# Side-chain swaps in a nanobody modelled against an Alcanivorax DNA-binding protein

The starting design was a 119-residue nanobody (VHH), set against a short helix and the C-terminal stretch of a DNA-binding protein from Alcanivorax. All structures were predicted, and every statement about binding rests on computed assessments of their interfaces, not on measurement.

Target sequence, possibly a single domain: MALLLKGNVLGYKKVARTNNKTGEVIEQHYVGIQVPKENGYDGEAITYDIRISKQLFSEGLAAHYEKFKGQEVYVPVFPSVWKGEKSAGINWFFSGDGKPKGVKA

Starting nanobody: QVKLQESGGGLVQPGGSLRLSCASSVPISSFSAMGWYRQAPGKQRELVAGINSLGNINYADSVKGRFTISRDDAKNTVFLQMNSLTTEDTAVYYCNAASLSYAGSADYWGQGTQVTVSS

Backbone model:
Amino acid sequence: MALLLKGNVLGYKKVARTNNKTGEVIEQHYVGIQVPKENGYDGEAITYDIRISKQLFSEGLAAHYEKFKGQEVYVPVFPSVWKGEKSAGINWFFSGDGKPKGVKA
Amino acid sequence: QVKLQESGGGLVQPGGSLRLSCASSVPISSFSAMGWYRQAPGKQRELVAGINSLGNINYADSVKGRFTISRDDAKNTVFLQMNSLTTEDTAVYYCNAASLSYAGSADYWGQGTQVTVSS
């Protein structure tokens, strides 16, 4: 069972991060999904970065989402909670095969 | 029943050009996106160029500046103009069309056309 995130496809991005303890550079892959902000001003939006696993990236999911840039879709997602010493947050991942669903009624 | 038919493949020398066509049995305006993929022997199929119903175009980095995707809705056809070809472009090229519905996304594939770049 998957949660569905409804929003506009912004596209793919790659982010390089450095592990502060090892100095290792890690590349992370994302699809951006833009959602209107709850109780926001007109036009205000929140961007969700949905992390693409190594497996789904090798299967071409990034390129698949690039095809739908600008379109509104449902995205199958899975949250993963992380907690550090002084902060916490949610990393969003694609669930299943990660492919989008149409939003038409 | 959706059918996609590629044409325009063949043998070409390095530096040469080819134009691929993909004819659709249904209006291409009915698809959310269309594009071209390629698969070389022993490699995964990769997106080469895409064009969506909003007019957004994307290219693989390896083909930017050399390939141009276009569409002709009146002819139900998508084209891939391939210039400055190299041996690395040798592959089977597949036309793809995608639609989105509440039940999911659907992909339609052509049978492929061989492009061989060889001196």

Residues are numbered sequentially along each chain, not by an antibody convention. The nanobody's Y37, N96 and D107 made polar contacts with target K67, while its A98 and L100 packed against target F68. In CDR2, N52 and N56 hydrogen-bonded to the target backbone just past the helix, and in CDR3, S101 and S105 paired backbone to backbone with target G102 and P100. Each variant was compared with the parent, meaning the best design at that point.

## 1. N58F

The CDR2 swap N58F was predicted to bind more tightly. Asparagine had only grazed target E66, whereas phenylalanine packed against it, and framework L47 gained contact with target K67. The ring probably covered the aliphatic part of the glutamate more fully. This variant became the parent.

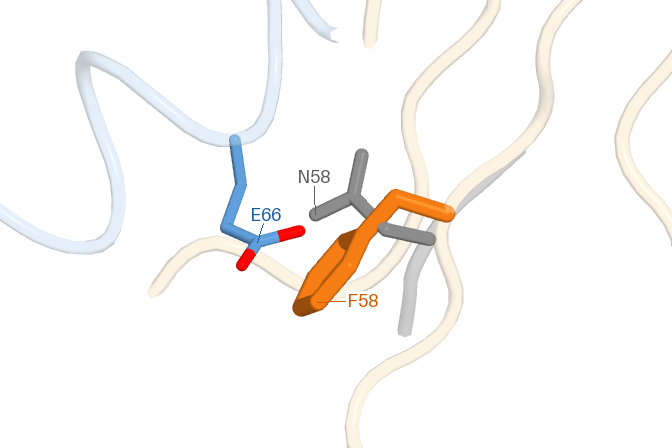
N58F beside target E66, with the old side chain in gray, the new one in orange and target residues in blue. In every panel, a dashed line is a polar contact in that particular model; the discussion ignores those that don't recur across predictions.

## 2. S101R

Placing arginine at CDR3 position 101 left predicted binding essentially unchanged. Like serine, it bonded to target G102 through its backbone, which needs no particular side chain. New contacts from binder L100 to target V73 and from binder S105 to target P100 brought no evident benefit, and the parent was retained.

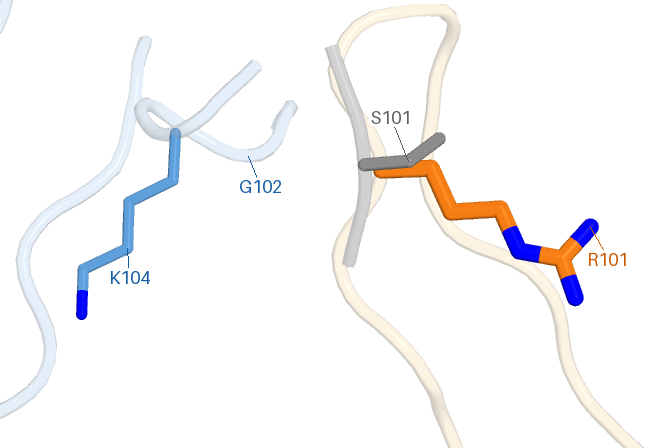
S101R with target G102 and K104.

## 3. N52D

N52D, in CDR2, was predicted to destabilize the complex greatly, and no reliable pose emerged. Asparagine had hydrogen-bonded to the backbone of target K67 and K69. Aspartate is similar in shape but lacks the amide's donor group, so it may have left a negative charge facing backbone carbonyls. The swap was dropped.

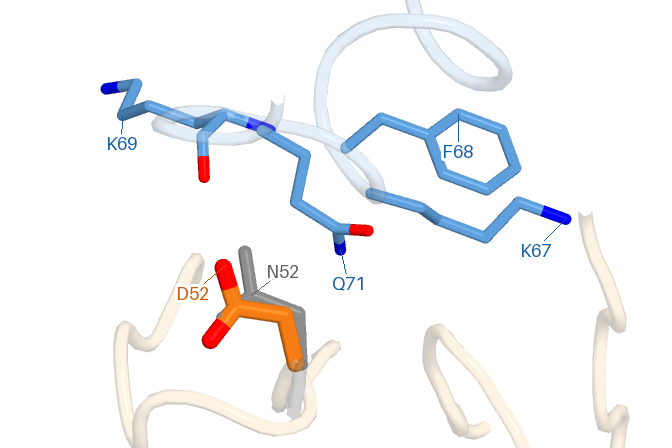
N52D laid onto the parent's pose, with target K67, F68, K69 and Q71.

## 4. L100S

With L100S in CDR3, the nanobody was predicted to bind far more weakly and could not be placed with confidence. Leucine had packed on target F68 and P100, bridging the helix and the C-terminal stretch. Small, polar serine presumably could not fill that greasy space, so leucine stayed.

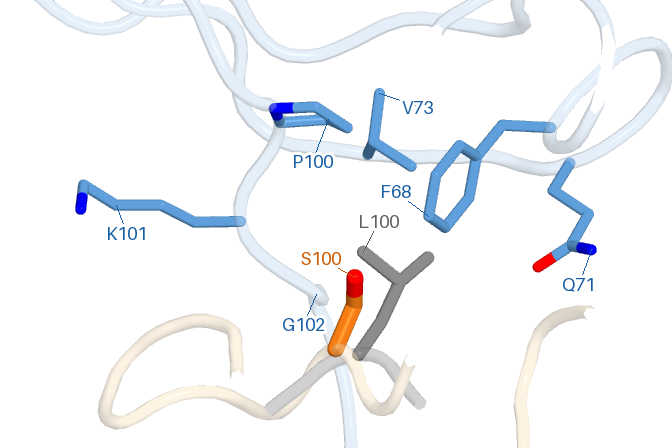
L100S with target F68, Q71, V73, P100, K101 and G102.

## 5. L100F

Phenylalanine at the same position was also predicted to destabilize the complex severely, leaving the binding mode uncertain. Hydrophobicity alone therefore seemed insufficient: a broad, rigid ring may not fit where leucine met target F68 and P100. The parent was kept.

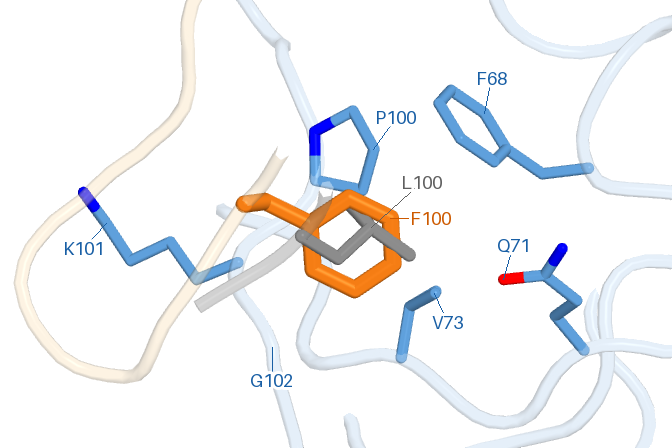
L100F with target F68, Q71, V73, P100, K101 and G102.

## 6. S105Y

The CDR3 variant S105Y was predicted to bind more weakly. Serine had hydrogen-bonded to target H64 and paired with the backbone of target P100. Tyrosine instead packed on target H64, F68 and K99 and bonded to K67, but that lysine lost its packing with binder Y37 and its salt bridge with binder D107. The new contacts apparently did not repay those displaced, and the swap was discarded.

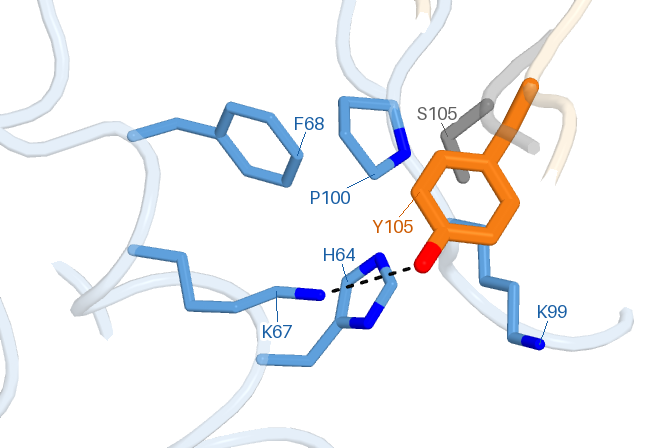
S105Y with target H64, K67, F68, K99 and P100.

## 7. L100T

Much weaker binding was predicted for L100T, with no dependable placement on the target. Threonine is shorter and more polar than leucine and branches next to the backbone, so it probably could not reproduce the packing on target F68 and P100. Leucine again remained.

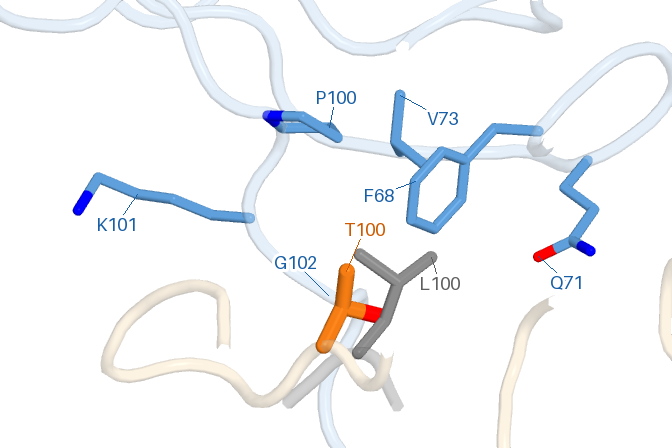
L100T with target F68, Q71, V73, P100, K101 and G102.

## 8. Y102H

Y102H, in CDR3, made no appreciable difference to predicted stability. Tyrosine had only brushed target K101, G102, K104 and A105, and histidine lay just as loosely against the first three. With little packing to lose, the choice of ring seemed unimportant, and the parent stood.

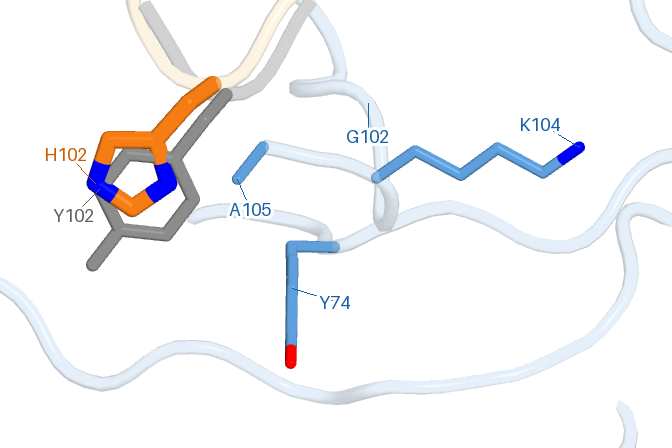
Y102H with target Y74, G102, K104 and A105.

## 9. G104S

The swap G104S, also in CDR3, was predicted to stabilize the complex substantially. Glycine had made only glancing contact with target P100 and K101, while serine formed a backbone-to-backbone hydrogen bond with target G102. Binder L100 gained packing on target K101, and binder Y102 both packed on target K104 and paired with its backbone. In exchange, binder S105 lost its bond to target H64 and its backbone pairing with P100, and binder D107 lost its salt bridge to target K67.

Since the new bond used the main chain, serine may have worked by restricting a flexible loop to a shape that followed the target's C-terminal stretch. The variant became the parent.

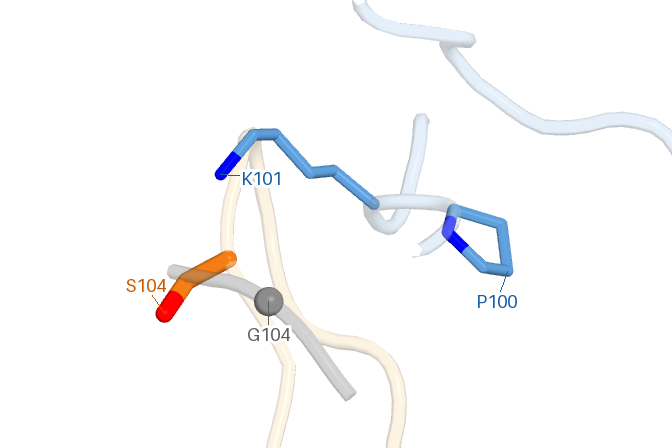
G104S with target P100 and K101.

## 10. S105W

Tryptophan at position 105 was predicted to weaken binding sharply. Serine's hydrogen bond to the backbone of target P100 gave way to packing on target K99, and framework Q44 lost a bond to the backbone of target S58. As with tyrosine, a bulky ring seemed a poor substitute for a small hydrogen-bonding residue. Serine was kept.

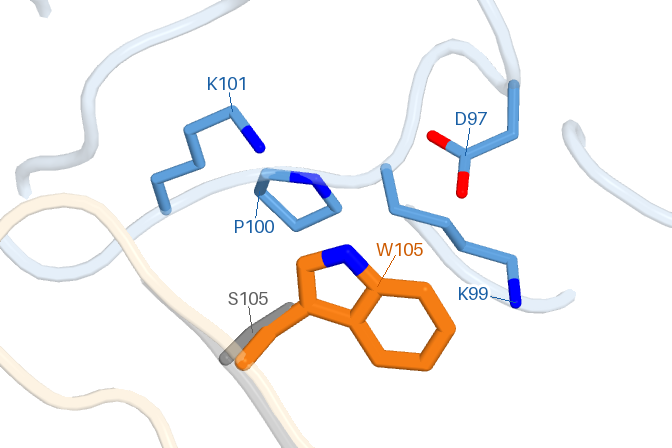
S105W with target D97, K99, P100 and K101.

## 11. S101G

S101G was predicted to bind about as tightly as the parent and was not adopted. The backbone bond to target G102 survived without a side chain. Next door, binder Y102 traded its backbone bond to target K104 for packing on V103.

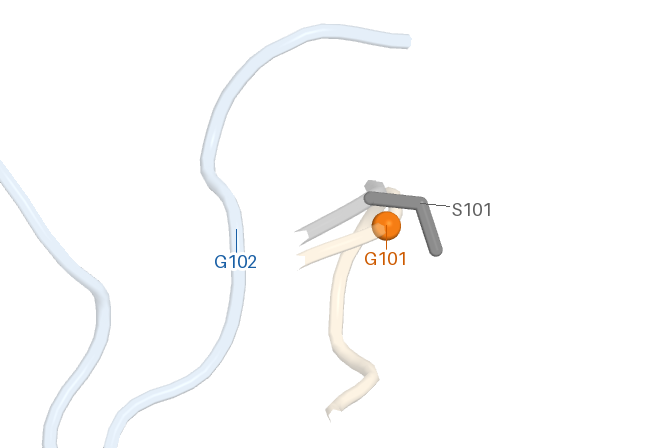
S101G with target G102.

## 12. L100D

A large destabilization was predicted for L100D. Aspartate still contacted target F68, K101 and G102, as leucine had, and even added a backbone bond to G102, while binder Y102 again exchanged its bond to target K104 for packing on V103. Similar contacts need not be equally favorable: burying a carboxylate against a phenyl ring probably cost more than it returned. The swap was rejected.

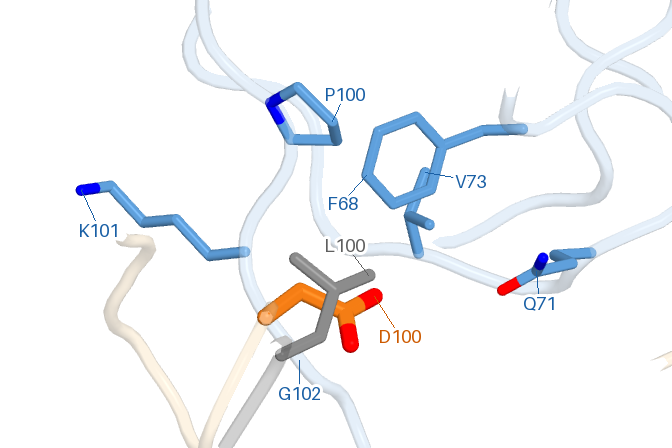
L100D with target F68, Q71, V73, P100, K101 and G102.

## 13. A103D

A103D, in CDR3, was predicted to bind much more weakly. Alanine's backbone pairing with target G102 was replaced by a backbone bond to target K101. Binder Y102 and S104 lost their backbone bonds to target K104 and G102, respectively, and binder D107 lost the salt bridge it made in the parent with target K99. The charge appeared to disturb the whole loop despite the nearby lysines, and the variant was set aside.

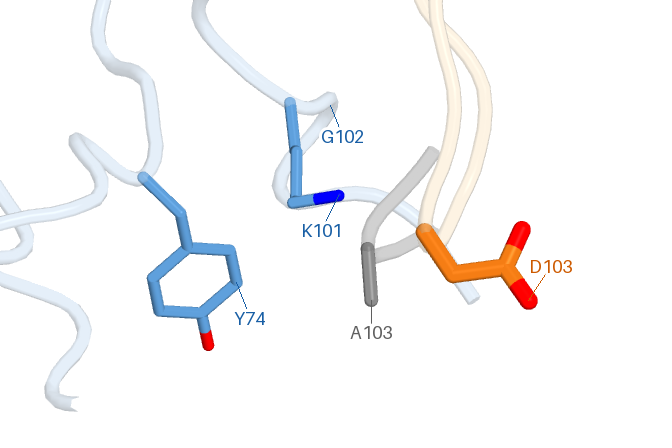
A103D with target Y74, K101 and G102.

## 14. A103L

Leucine at position 103 was predicted to stabilize the complex. It preserved the backbone pairing with target G102 and added packing on target Y74, a strand residue that alanine had not engaged. This nonpolar contact probably outweighed the loss of the bond from framework Q44 to target S58. A103L was carried forward.

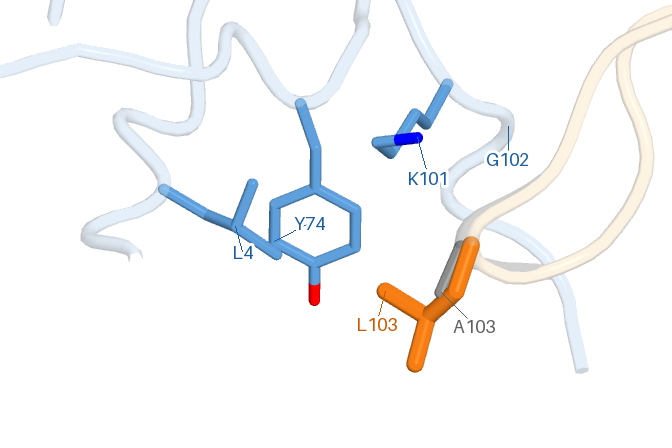
A103L with target L4, Y74, K101 and G102.

## 15. S101G

Repeated in the new parent, S101G again had no clear effect on predicted binding. Glycine held the same backbone bond to target G102 as serine, consistent with a main-chain role for this position. The parent was unchanged.

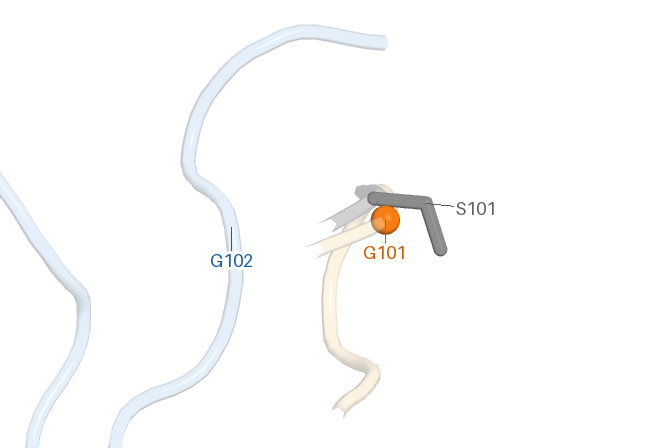
S101G with target G102.

## 16. A98E

The CDR3 swap A98E was predicted neither to stabilize nor to destabilize the complex noticeably. Glutamate kept alanine's packing on target F68 and added a hydrogen bond to H64 and a salt bridge to K67, while binder F58 gained contact with target A63. However, binder Y37 and L100 lost packing on target K67 and P100, respectively, and binder D107 lost its salt bridge to target K99. Gains and losses may have cancelled, and alanine was retained.

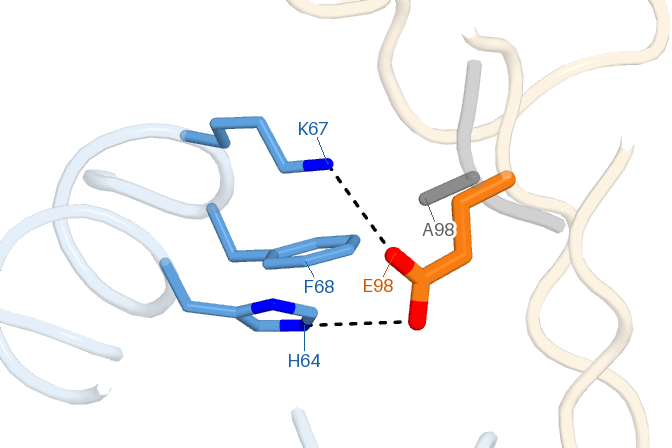
A98E with target H64, K67 and F68.

## 17. Y102F

Predicted affinity held roughly steady with Y102F. Tyrosine had packed on target V103, K104 and A105; phenylalanine packed on the latter two and paired with the K104 backbone. The hydroxyl thus seemed dispensable, but the swap offered no advantage and was not kept.

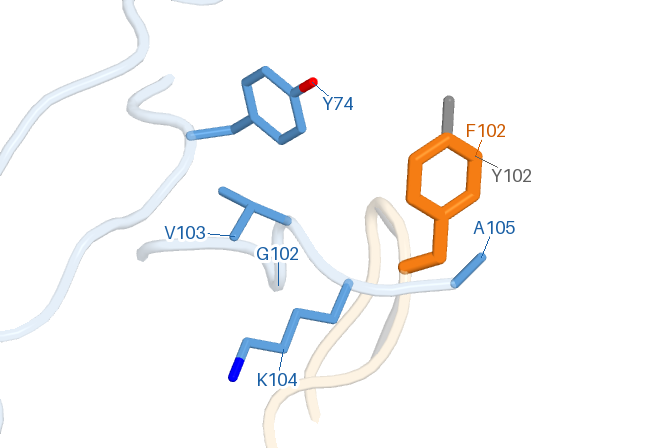
Y102F with target Y74, G102, V103, K104 and A105.

## The best design and what the target favors

The best design was variant 14, combining N58F, G104S and A103L. It was predicted to bind far more tightly than the starting nanobody, with a confidently modelled interface.

Final nanobody: QVKLQESGGGLVQPGGSLRLSCASSVPISSFSAMGWYRQAPGKQRELVAGINSLGNIFYADSVKGRFTISRDDAKNTVFLQMNSLTTEDTAVYYCNAASLSYLSSADYWGQGTQVTVSS

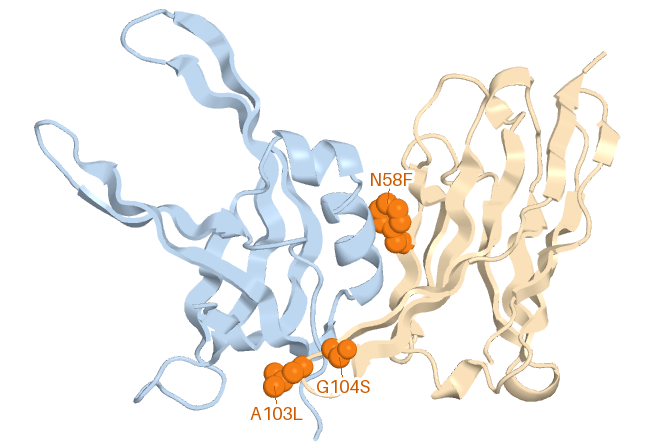
The final complex, with the target in pale blue, the nanobody in pale orange and side chains that differ from the start as orange spheres.

The predictions favor a binder that holds both the target's helix and its C-terminal stretch. At the helix, they favor an aromatic ring at binder position 58 against target E66, and a neutral amide at 52 for the backbone of target K67 and K69. Binder Y37 and N96 also bonded to target K67, although neither was varied. Binder position 100 calls for leucine against target F68 and P100, since smaller polar, acidic and aromatic replacements all fared far worse.

Along the C-terminal stretch, the models favor backbone pairing with target G102, supported by serine at binder position 104 and by leucine at 103 reaching target Y74. Binder positions 98, 101 and 102 tolerated the swaps tried without improving. The predictions argue against aspartate at binder positions 52, 100 and 103, despite the lysine-rich target surface, and against large rings in place of the small, polar serine at 105.